The target is a bacterial zinc-specific metallo-regulatory protein.

Target sequence: MTDDESLDLVKQAIREVGLRATPARIATLQLLRHSSAPLTHAVVAEHLAASGVDKATAFRNLNDMADAGLLRRTELGDHVYRFEEFRPGEDESSSHPHFLCTACGTVSCLDDVKLTAGSQRASQAVGEVTEILLRGRCNDCQQTSP

Starting antibody Fv, numbered sequentially along each chain: VH: QVQLQESGPGLVKPSETLSLTCTVSGFSVSFYNSHWVRQAPGKGLEWLGVIYPDGMAEYNTPFTSRLTISVDTSKNQFSLKLSSVTAADTAVYYCARSKLLALDHWGQGTLVTVSS VL: EIVLTQSPDFQSVTPKEKVTITCRASQSVNIRLHWYQQKPDQSPKLLIKHISELMSGIPSRFSGSGSGTDFTLTINSLEAEDAATYYCQQSDDYPWTFGQGTKLEIK

The predicted pose of the binder on its target:
Amino acid sequence: MTDDESLDLVKQAIREVGLRATPARIATLQLLRHSSAPLTHAVVAEHLAASGVDKATAFRNLNDMADAGLLRRTELGDHVYRFEEFRPGEDESSSHPHFLCTACGTVSCLDDVKLTAGSQRASQAVGEVTEILLRGRCNDCQQTSP
Amino acid sequence: QVQLQESGPGLVKPSETLSLTCTVSGFSVSFYNSHWVRQAPGKGLEWLGVIYPDGMAEYNTPFTSRLTISVDTSKNQFSLKLSSVTAADTAVYYCARSKLLALDHWGQGTLVTVSS
Amino acid sequence: EIVLTQSPDFQSVTPKEKVTITCRASQSVNIRLHWYQQKPDQSPKLLIKHISELMSGIPSRFSGSGSGTDFTLTINSLEAEDAATYYCQQSDDYPWTFGQGTKLEIK
Repeated sequence: MTDDESLDLVKQAIREVGLRATPARIATLQLLRHSSAPLTHAVVAEHLAASGVDKATAFRNLNDMADAGLLRRTELGDHVYRFEEFRPGEDESSSHPHFLCTACGTVSCLDDVKLTAGSQRASQAVGEVTEILLRGRCNDCQQTSP
Repeated sequence: QVQLQESGPGLVKPSETLSLTCTVSGFSVSFYNSHWVRQAPGKGLEWLGVIYPDGMAEYNTPFTSRLTISVDTSKNQFSLKLSSVTAADTAVYYCARSKLLALDHWGQGTLVTVSS
Repeated sequence: EIVLTQSPDFQSVTPKEKVTITCRASQSVNIRLHWYQQKPDQSPKLLIKHISELMSGIPSRFSGSGSGTDFTLTINSLEAEDAATYYCQQSDDYPWTFGQGTKLEIK
């Protein structure tokens, strides 16, 4: 896929949720697509500063893009908001699993984690499952800091 | 069953601060942008501003110097403070939620009268 | 800021007739144009989002159309319960703004 085709797809995704494809929104979505992981406001603002996007604009764009239904805004019990693009077929009522490192705060997407049939039945007896979160220490934190 | 409910004093003296709280149930303010809208008696709707879950806000231009909107995600509430009020601030105040950039749920509204 | 101008300000209408309310924006609002109904002493209620997307539970006699700067709310066969004030609203740019409202009465 060429860089021109990739840019056109980003612009299209922004326009499909009814937002204007401004340079700041394009840069925001491009960053989120390259990261393949949920990102905080601070990480997004830091990466986009070189593109001339100020911090307030980066934050506003993330929140507006989330309201528009393009991005998932999540808080995983650690009082930190993170943003990622919805995957194909996802909506606000379904989320792919995540791993939260309790030492460094890094969040990773888990592609192949599913509840077993027994766990699913037990969970459904309590209520609707909307999120699967694993907490632990990532490999980097185990190697460099306890 | 999404619900929003405004609460606060219905009477405020001129020059003082109008303070309102919106208590939310059926959803979390951590997942949505939250708004204040007001309506003077017999008049139209006026958007006041929005508060994001992270505590950043956007305000309507006439209010930037005297309006503060805040959010308390642990209490599932957001609030409005409007300082230096006059009779022109007499209105029904609504809290609302946006979804897909439309105000899809509204509180019942609370009348605030500014009078000596 | 984006100014929304509704027409008419007021309309007295016979039941079963078609009603058309227009909203004109001072600049393009893309698809971020929404319609609200407010009955006396009630909160506004979202009828239509994004020009033409009817909200769940809203009767099919309501419809929205338009593009860019010119938008229309249509009630194809007015019912007595539709007597209310109708507002258009844009969320394309801050500050968010409403039209001045259109009051419908039943003859």

All structures and binding outcomes here come from a structure prediction model, and none has been measured.

The first mutant, heavy-chain D54E in CDR-H2, scores above the starting design and becomes the reference, the design on which further substitutions are built. Asp54 hydrogen-bonds to target His41 and Asn63. Glutamate, one methylene longer, keeps the bond to Asn63, rests against His41 without bonding to it, and also reaches target Tyr81. The charge is unchanged, so the gain probably comes from reach and fit.

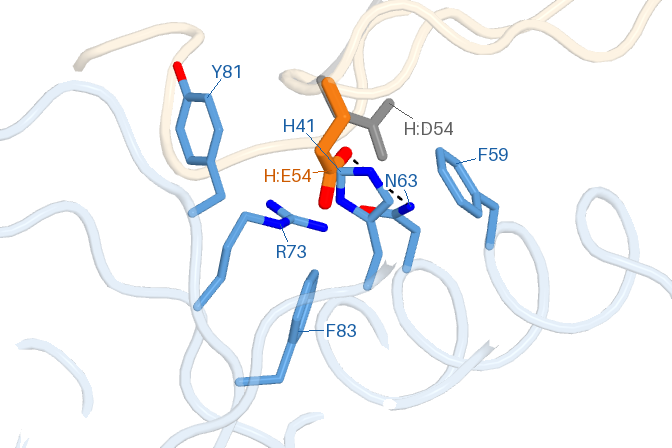
Heavy-chain D54E, with the old side chain in gray, the new one in orange, and target residues including His41, Asn63 and Tyr81 in blue. The close-ups each come from a single predicted structure, whose polar contacts are dashed; the text follows the consensus of the predictions, so the two can differ.

With heavy-chain Y52D, in the same loop, computed binding goes down sharply. In the reference, Tyr52 lies against target Arg60 and Asn63. The mutant cannot be placed reliably on the target, so its contacts are unknown. Losing a broad aromatic surface and bringing an acid near target Asp64 are both plausible costs.

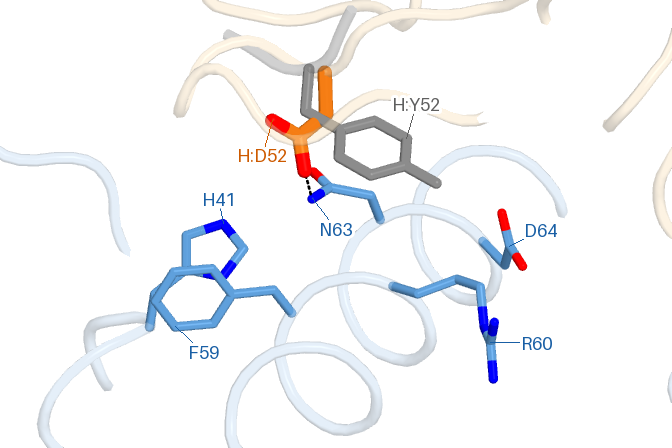
Heavy-chain Y52D, shown with target Arg60, Asn63 and Asp64.

Heavy-chain F31A, in CDR-H1, is predicted to stabilize the complex and is carried forward. Both residues hydrogen-bond to target Arg73 through the backbone, and neighbouring heavy-chain Ser30 loses its hydrogen bond to target Tyr81. The phenyl ring appears dispensable, but these contacts do not explain why removing it helps.

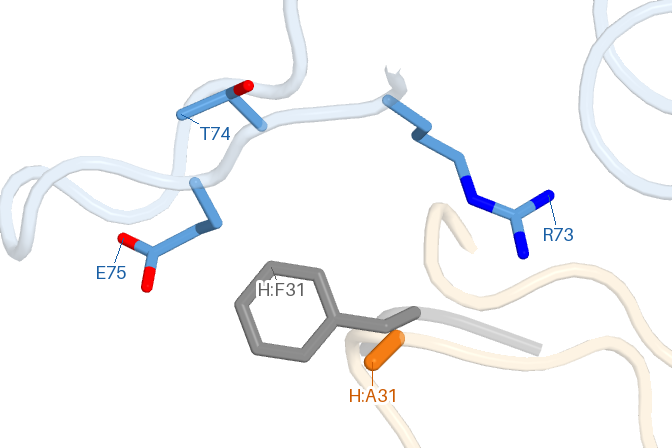
Heavy-chain F31A beside target Arg73, Thr74 and Glu75.

The modelled interaction gets much weaker with heavy-chain L101R in CDR-H3. Leu101 sits against target Asp67 and Ala68, with a backbone hydrogen bond to Asp67. Arginine makes similar contacts and adds a salt bridge to target Asp64. However, heavy-chain Asn33 loses its hold on target Asn63 and Asp67, and heavy-chain Leu100 loses a backbone bond to Asp67. The new charge pair may not repay the disturbance around it.

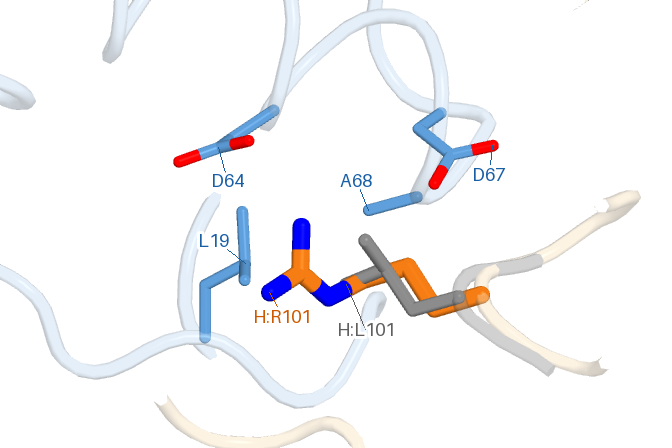
Heavy-chain L101R among target Leu19, Asp64, Asp67 and Ala68.

Heavy-chain Y52N scores far below the reference. Asparagine still touches target Asn63 and even adds a hydrogen bond to it, but heavy-chain Ala31 loses its bond to target Arg73, and heavy-chain Asn33 again loses contacts with target Asn63 and Asp67. Since a neutral replacement also fares badly, charge alone is unlikely to be the problem at position 52. The ring may help seat the surrounding loops.

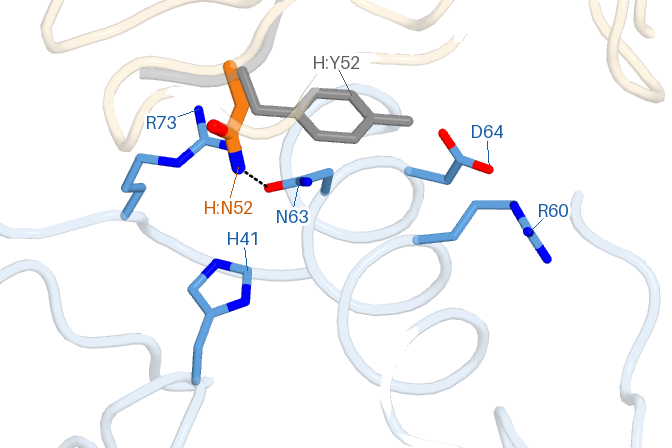
Heavy-chain Y52N, with target Arg60, Asn63, Asp64 and Arg73 in view.

The predicted effect of heavy-chain P53I + L101N is strongly negative. In the reference, Pro53 of CDR-H2 nestles against target Arg73 and Tyr81, while Leu101 covers target Asp67 and Ala68. No trustworthy arrangement emerges for the mutant complex. Replacing proline may reshape its loop, and asparagine offers less nonpolar surface than leucine, but the two effects cannot be separated.

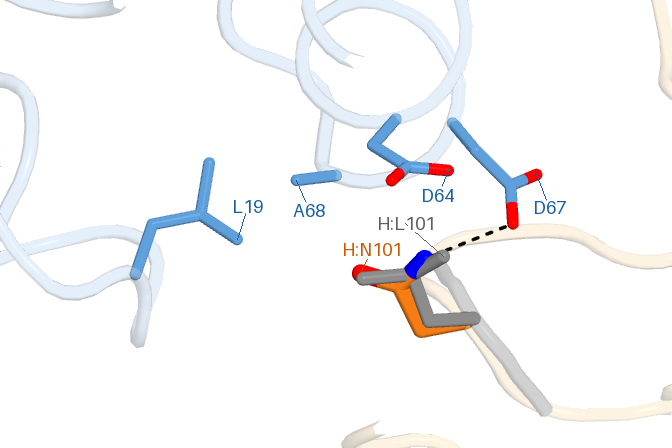
Heavy-chain L101N near target Leu19, Asp64, Asp67 and Ala68.

For heavy-chain L100D + light-chain N30E, computed binding goes up, and the pair enters the reference. In CDR-H3, Asp100 keeps the bond between its backbone and that of target Asp67, although other backbone bonds from this loop to Asp67 disappear. In CDR-L1, Glu30 trades a hydrogen bond to the backbone of target Gly18 for a salt bridge with target Arg20. Heavy-chain Leu101 and light-chain Arg32 also come into contact with target Leu19. Either the charge pair or the added packing could contribute, and neither substitution can be credited alone.

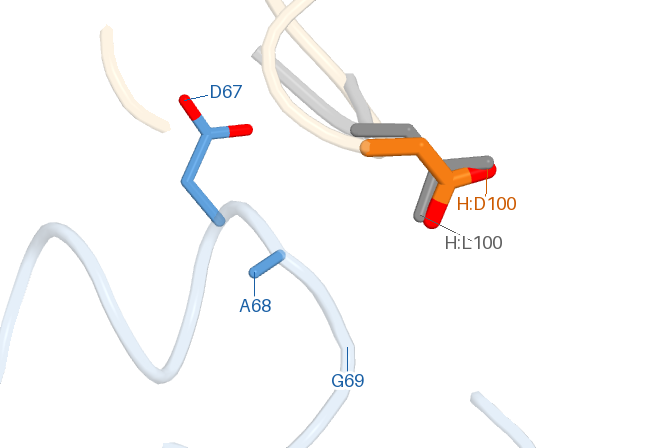
Heavy-chain L100D next to target Asp67, Ala68 and Gly69.

Heavy-chain S30A + heavy-chain N33T + light-chain S28F is predicted to destabilize the complex severely. Ala30 still leans on target Tyr81, and Phe28 retains the backbone bond to target Arg20. The clearest local change is at position 33 in CDR-H1. Asparagine links the target's Asn63 backbone and Arg73 while touching Asp67, whereas threonine only hydrogen-bonds to Asp67. Losing that bridge is a likely cause, though it is not tested alone and packing against target Leu19 is also lost.

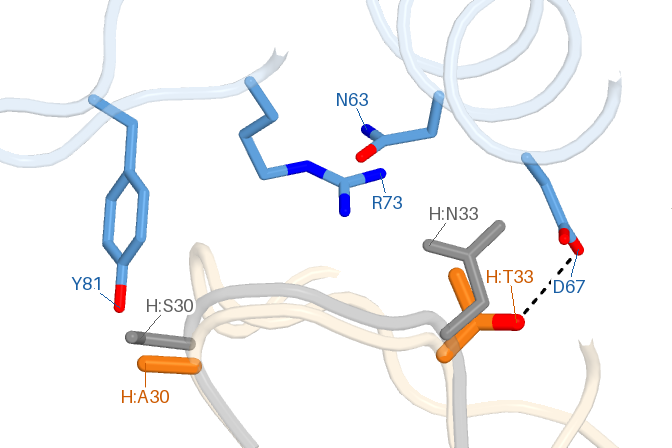
Heavy-chain S30A + N33T with target Asn63, Asp67, Arg73 and Tyr81.

Made on the current reference, heavy-chain L101R scores below it. Arginine again forms a salt bridge with target Asp64, and heavy-chain Tyr52 gains a hydrogen bond to the same acid, but leucine's contact with target Leu19 is gone. Added polar bonds thus fail to pay in either background, which suggests that this site prefers a compact hydrophobic side chain.

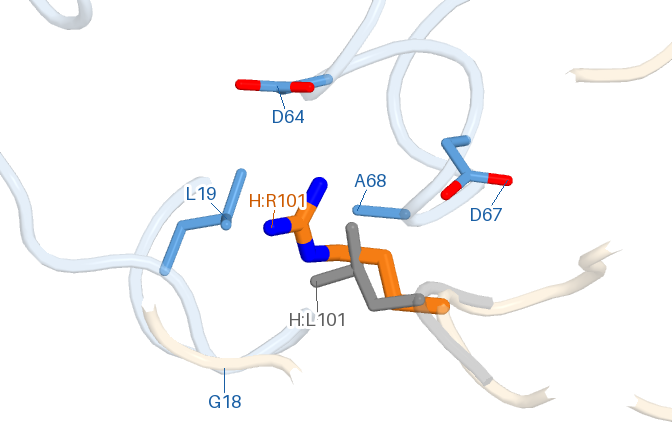
Heavy-chain L101R, drawn with target Gly18, Leu19, Asp64, Asp67 and Ala68.

Heavy-chain A31Q leaves computed binding about the same, so alanine stays. The backbone bond to target Arg73 persists, glutamine adds no contact of its own, and heavy-chain Asn33 slips away from target Asp67. Phenylalanine, alanine and glutamine all make the same bond, as expected of a position that works through its main chain.

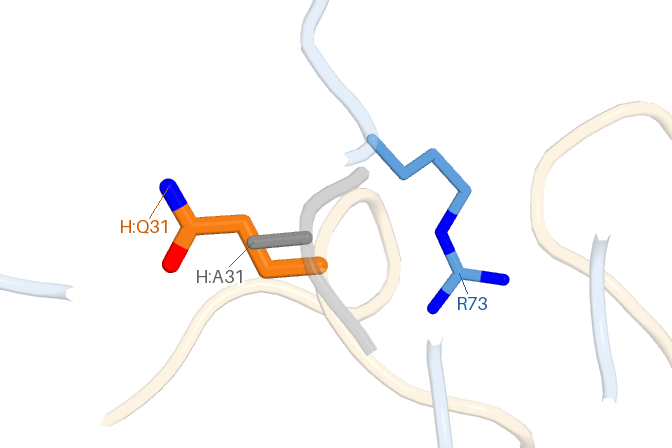
Heavy-chain A31Q beside target Arg73.

With heavy-chain D100G + light-chain E30N + light-chain R32L, the modelled interaction gets stronger, and this mutant becomes the reference. Heavy-chain Gly100 and Leu101 recover backbone bonds to target Asp67, and an acid is removed from beside that acidic residue. The restored light-chain Asn30 gives up the salt bridge to target Arg20 and bonds to the backbone of target Gly18 again. Leu32 loses arginine's hydrogen bond to Gly18 and its contact with target Leu19, but still touches Gly18 and no longer holds a positive charge near Arg20. Relief of like-charge repulsion is a reasonable explanation, although each substitution's share is unknown.

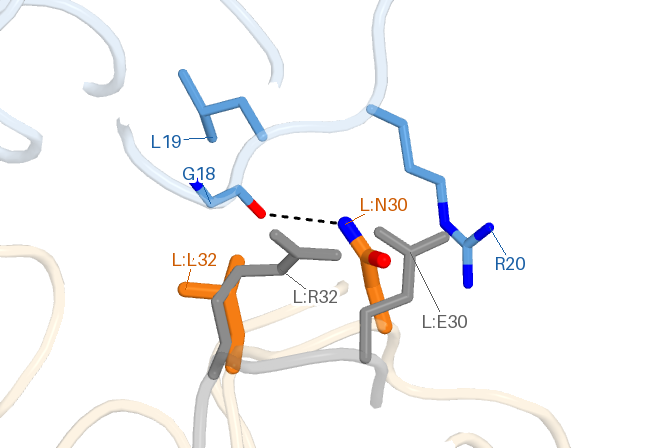
Light-chain E30N + R32L along target Gly18, Leu19 and Arg20.

Heavy-chain E54M has a negative predicted effect. Methionine lies against target Asn63, Tyr81 and Phe83, but lacks the hydrogen bonds that Glu54 makes to target His41 and Asn63 in this reference. Taken with the aspartate result, this suggests that position 54 benefits from length and a hydrogen-bonding tip together.

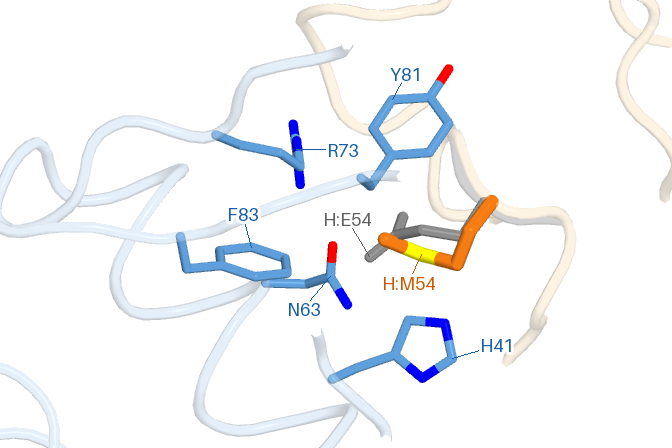
Heavy-chain E54M amid target His41, Asn63, Tyr81 and Phe83.

Computed binding goes down steeply with heavy-chain L101Y. Tyrosine keeps leucine's contacts with target Leu19, Asp67 and Ala68 and extends to Asp64, yet heavy-chain positions 100 and 101 both lose backbone bonding to Asp67. The larger ring probably shifts CDR-H3 out of its preferred alignment, so touching more of the target brings no benefit.

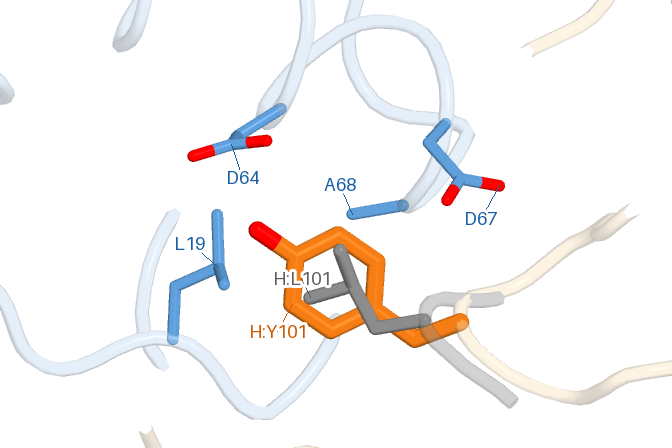
Heavy-chain L101Y facing target Leu19, Asp64, Asp67 and Ala68.

Light-chain I31R + H50N + Y94R scores about level with the reference and is not kept. Arg31 only grazes target Gly18, against which isoleucine rests, and position 50 in CDR-L2 has no lasting contact with the target in either form. In CDR-L3, Tyr94 lies against target Arg60 and Asp64 and hydrogen-bonds to the latter. Arg94 makes a salt bridge to Asp64 but brings its charge close to Arg60. Attraction and repulsion may cancel, as may the effects of the separate substitutions.

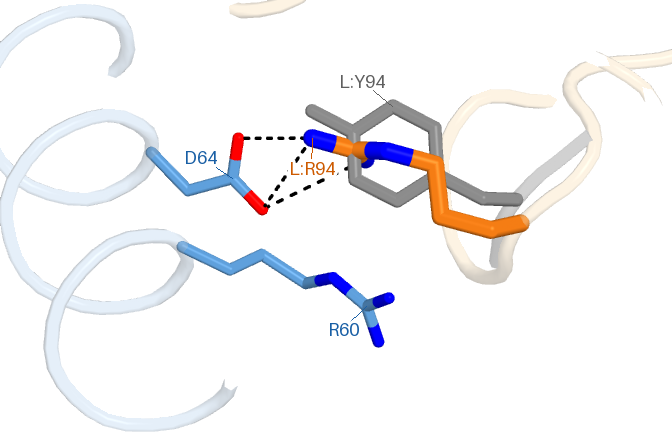
Light-chain Y94R with target Arg60 and Asp64.

The predicted effect of light-chain S28K, in CDR-L1, is roughly neutral, and serine is retained. Ser28 has a backbone hydrogen bond to target Arg20, while lysine makes no persistent contact. Meanwhile, light-chain Asp93 gains a salt bridge to Arg20 and heavy-chain Tyr52 meets target Arg60, which may offset the loss.

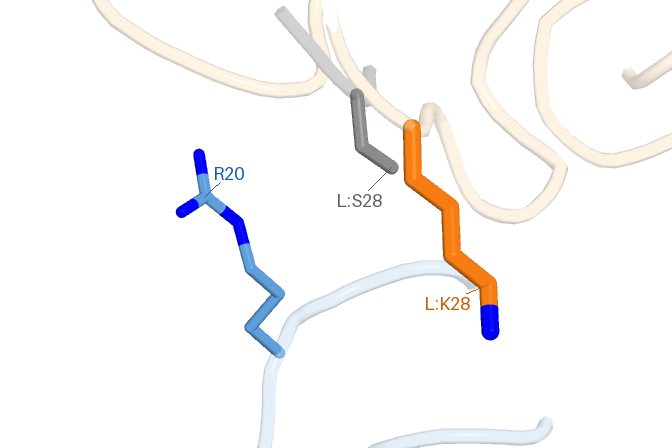
Light-chain S28K near target Arg20.

The best design of the series is the reference established by heavy-chain D100G + light-chain E30N + light-chain R32L. Its net changes from the start are heavy-chain F31A + D54E + L100G and light-chain R32L. It scores far above the starting design, and its interface is predicted with confidence.

Final sequence: VH: QVQLQESGPGLVKPSETLSLTCTVSGFSVSAYNSHWVRQAPGKGLEWLGVIYPEGMAEYNTPFTSRLTISVDTSKNQFSLKLSSVTAADTAVYYCARSKGLALDHWGQGTLVTVSS VL: EIVLTQSPDFQSVTPKEKVTITCRASQSVNILLHWYQQKPDQSPKLLIKHISELMSGIPSRFSGSGSGTDFTLTINSLEAEDAATYYCQQSDDYPWTFGQGTKLEIK

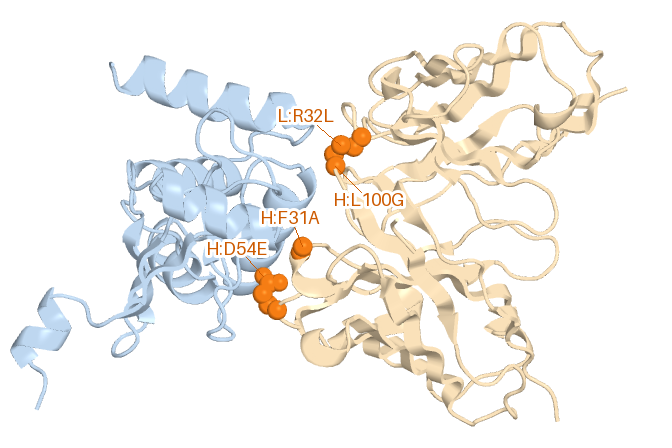
The whole final complex, with the target in pale blue, the binder in pale orange, and the side chains that differ from the start as orange spheres.

Against this target, the predictions favor a binder whose heavy chain grips the helical surface from target Phe59 to Ala68, along with nearby His41, Arg73 and Tyr81. The clearest heavy-chain preferences, each supported by single substitutions, are an aromatic tyrosine at 52 against target Asn63, a long, hydrogen-bonding glutamate at 54, and a compact, hydrophobic leucine at 101 against target Leu19, Asp67 and Ala68. Heavy-chain position 31 acts through its backbone and does better with alanine or glutamine than with phenylalanine. Support for heavy-chain Asn33 as a polar bridge, Pro53 as a packing residue and Gly100 as a backbone partner for target Asp67 comes only from combined substitutions.

The light chain meets the target loop from Gly18 to Arg20. Here the favored combination has neutral light-chain Asn30 and Leu32, with light-chain Asp92, which is never varied, supplying a salt bridge. The predictions argue against small polar residues at heavy-chain 52, methionine at 54, and arginine or tyrosine at 101, and more tentatively against like charges beside target Asp67 or Arg20. They give little reason to add a salt bridge or a larger side chain at the expense of the existing fit around target Asn63 and Asp67.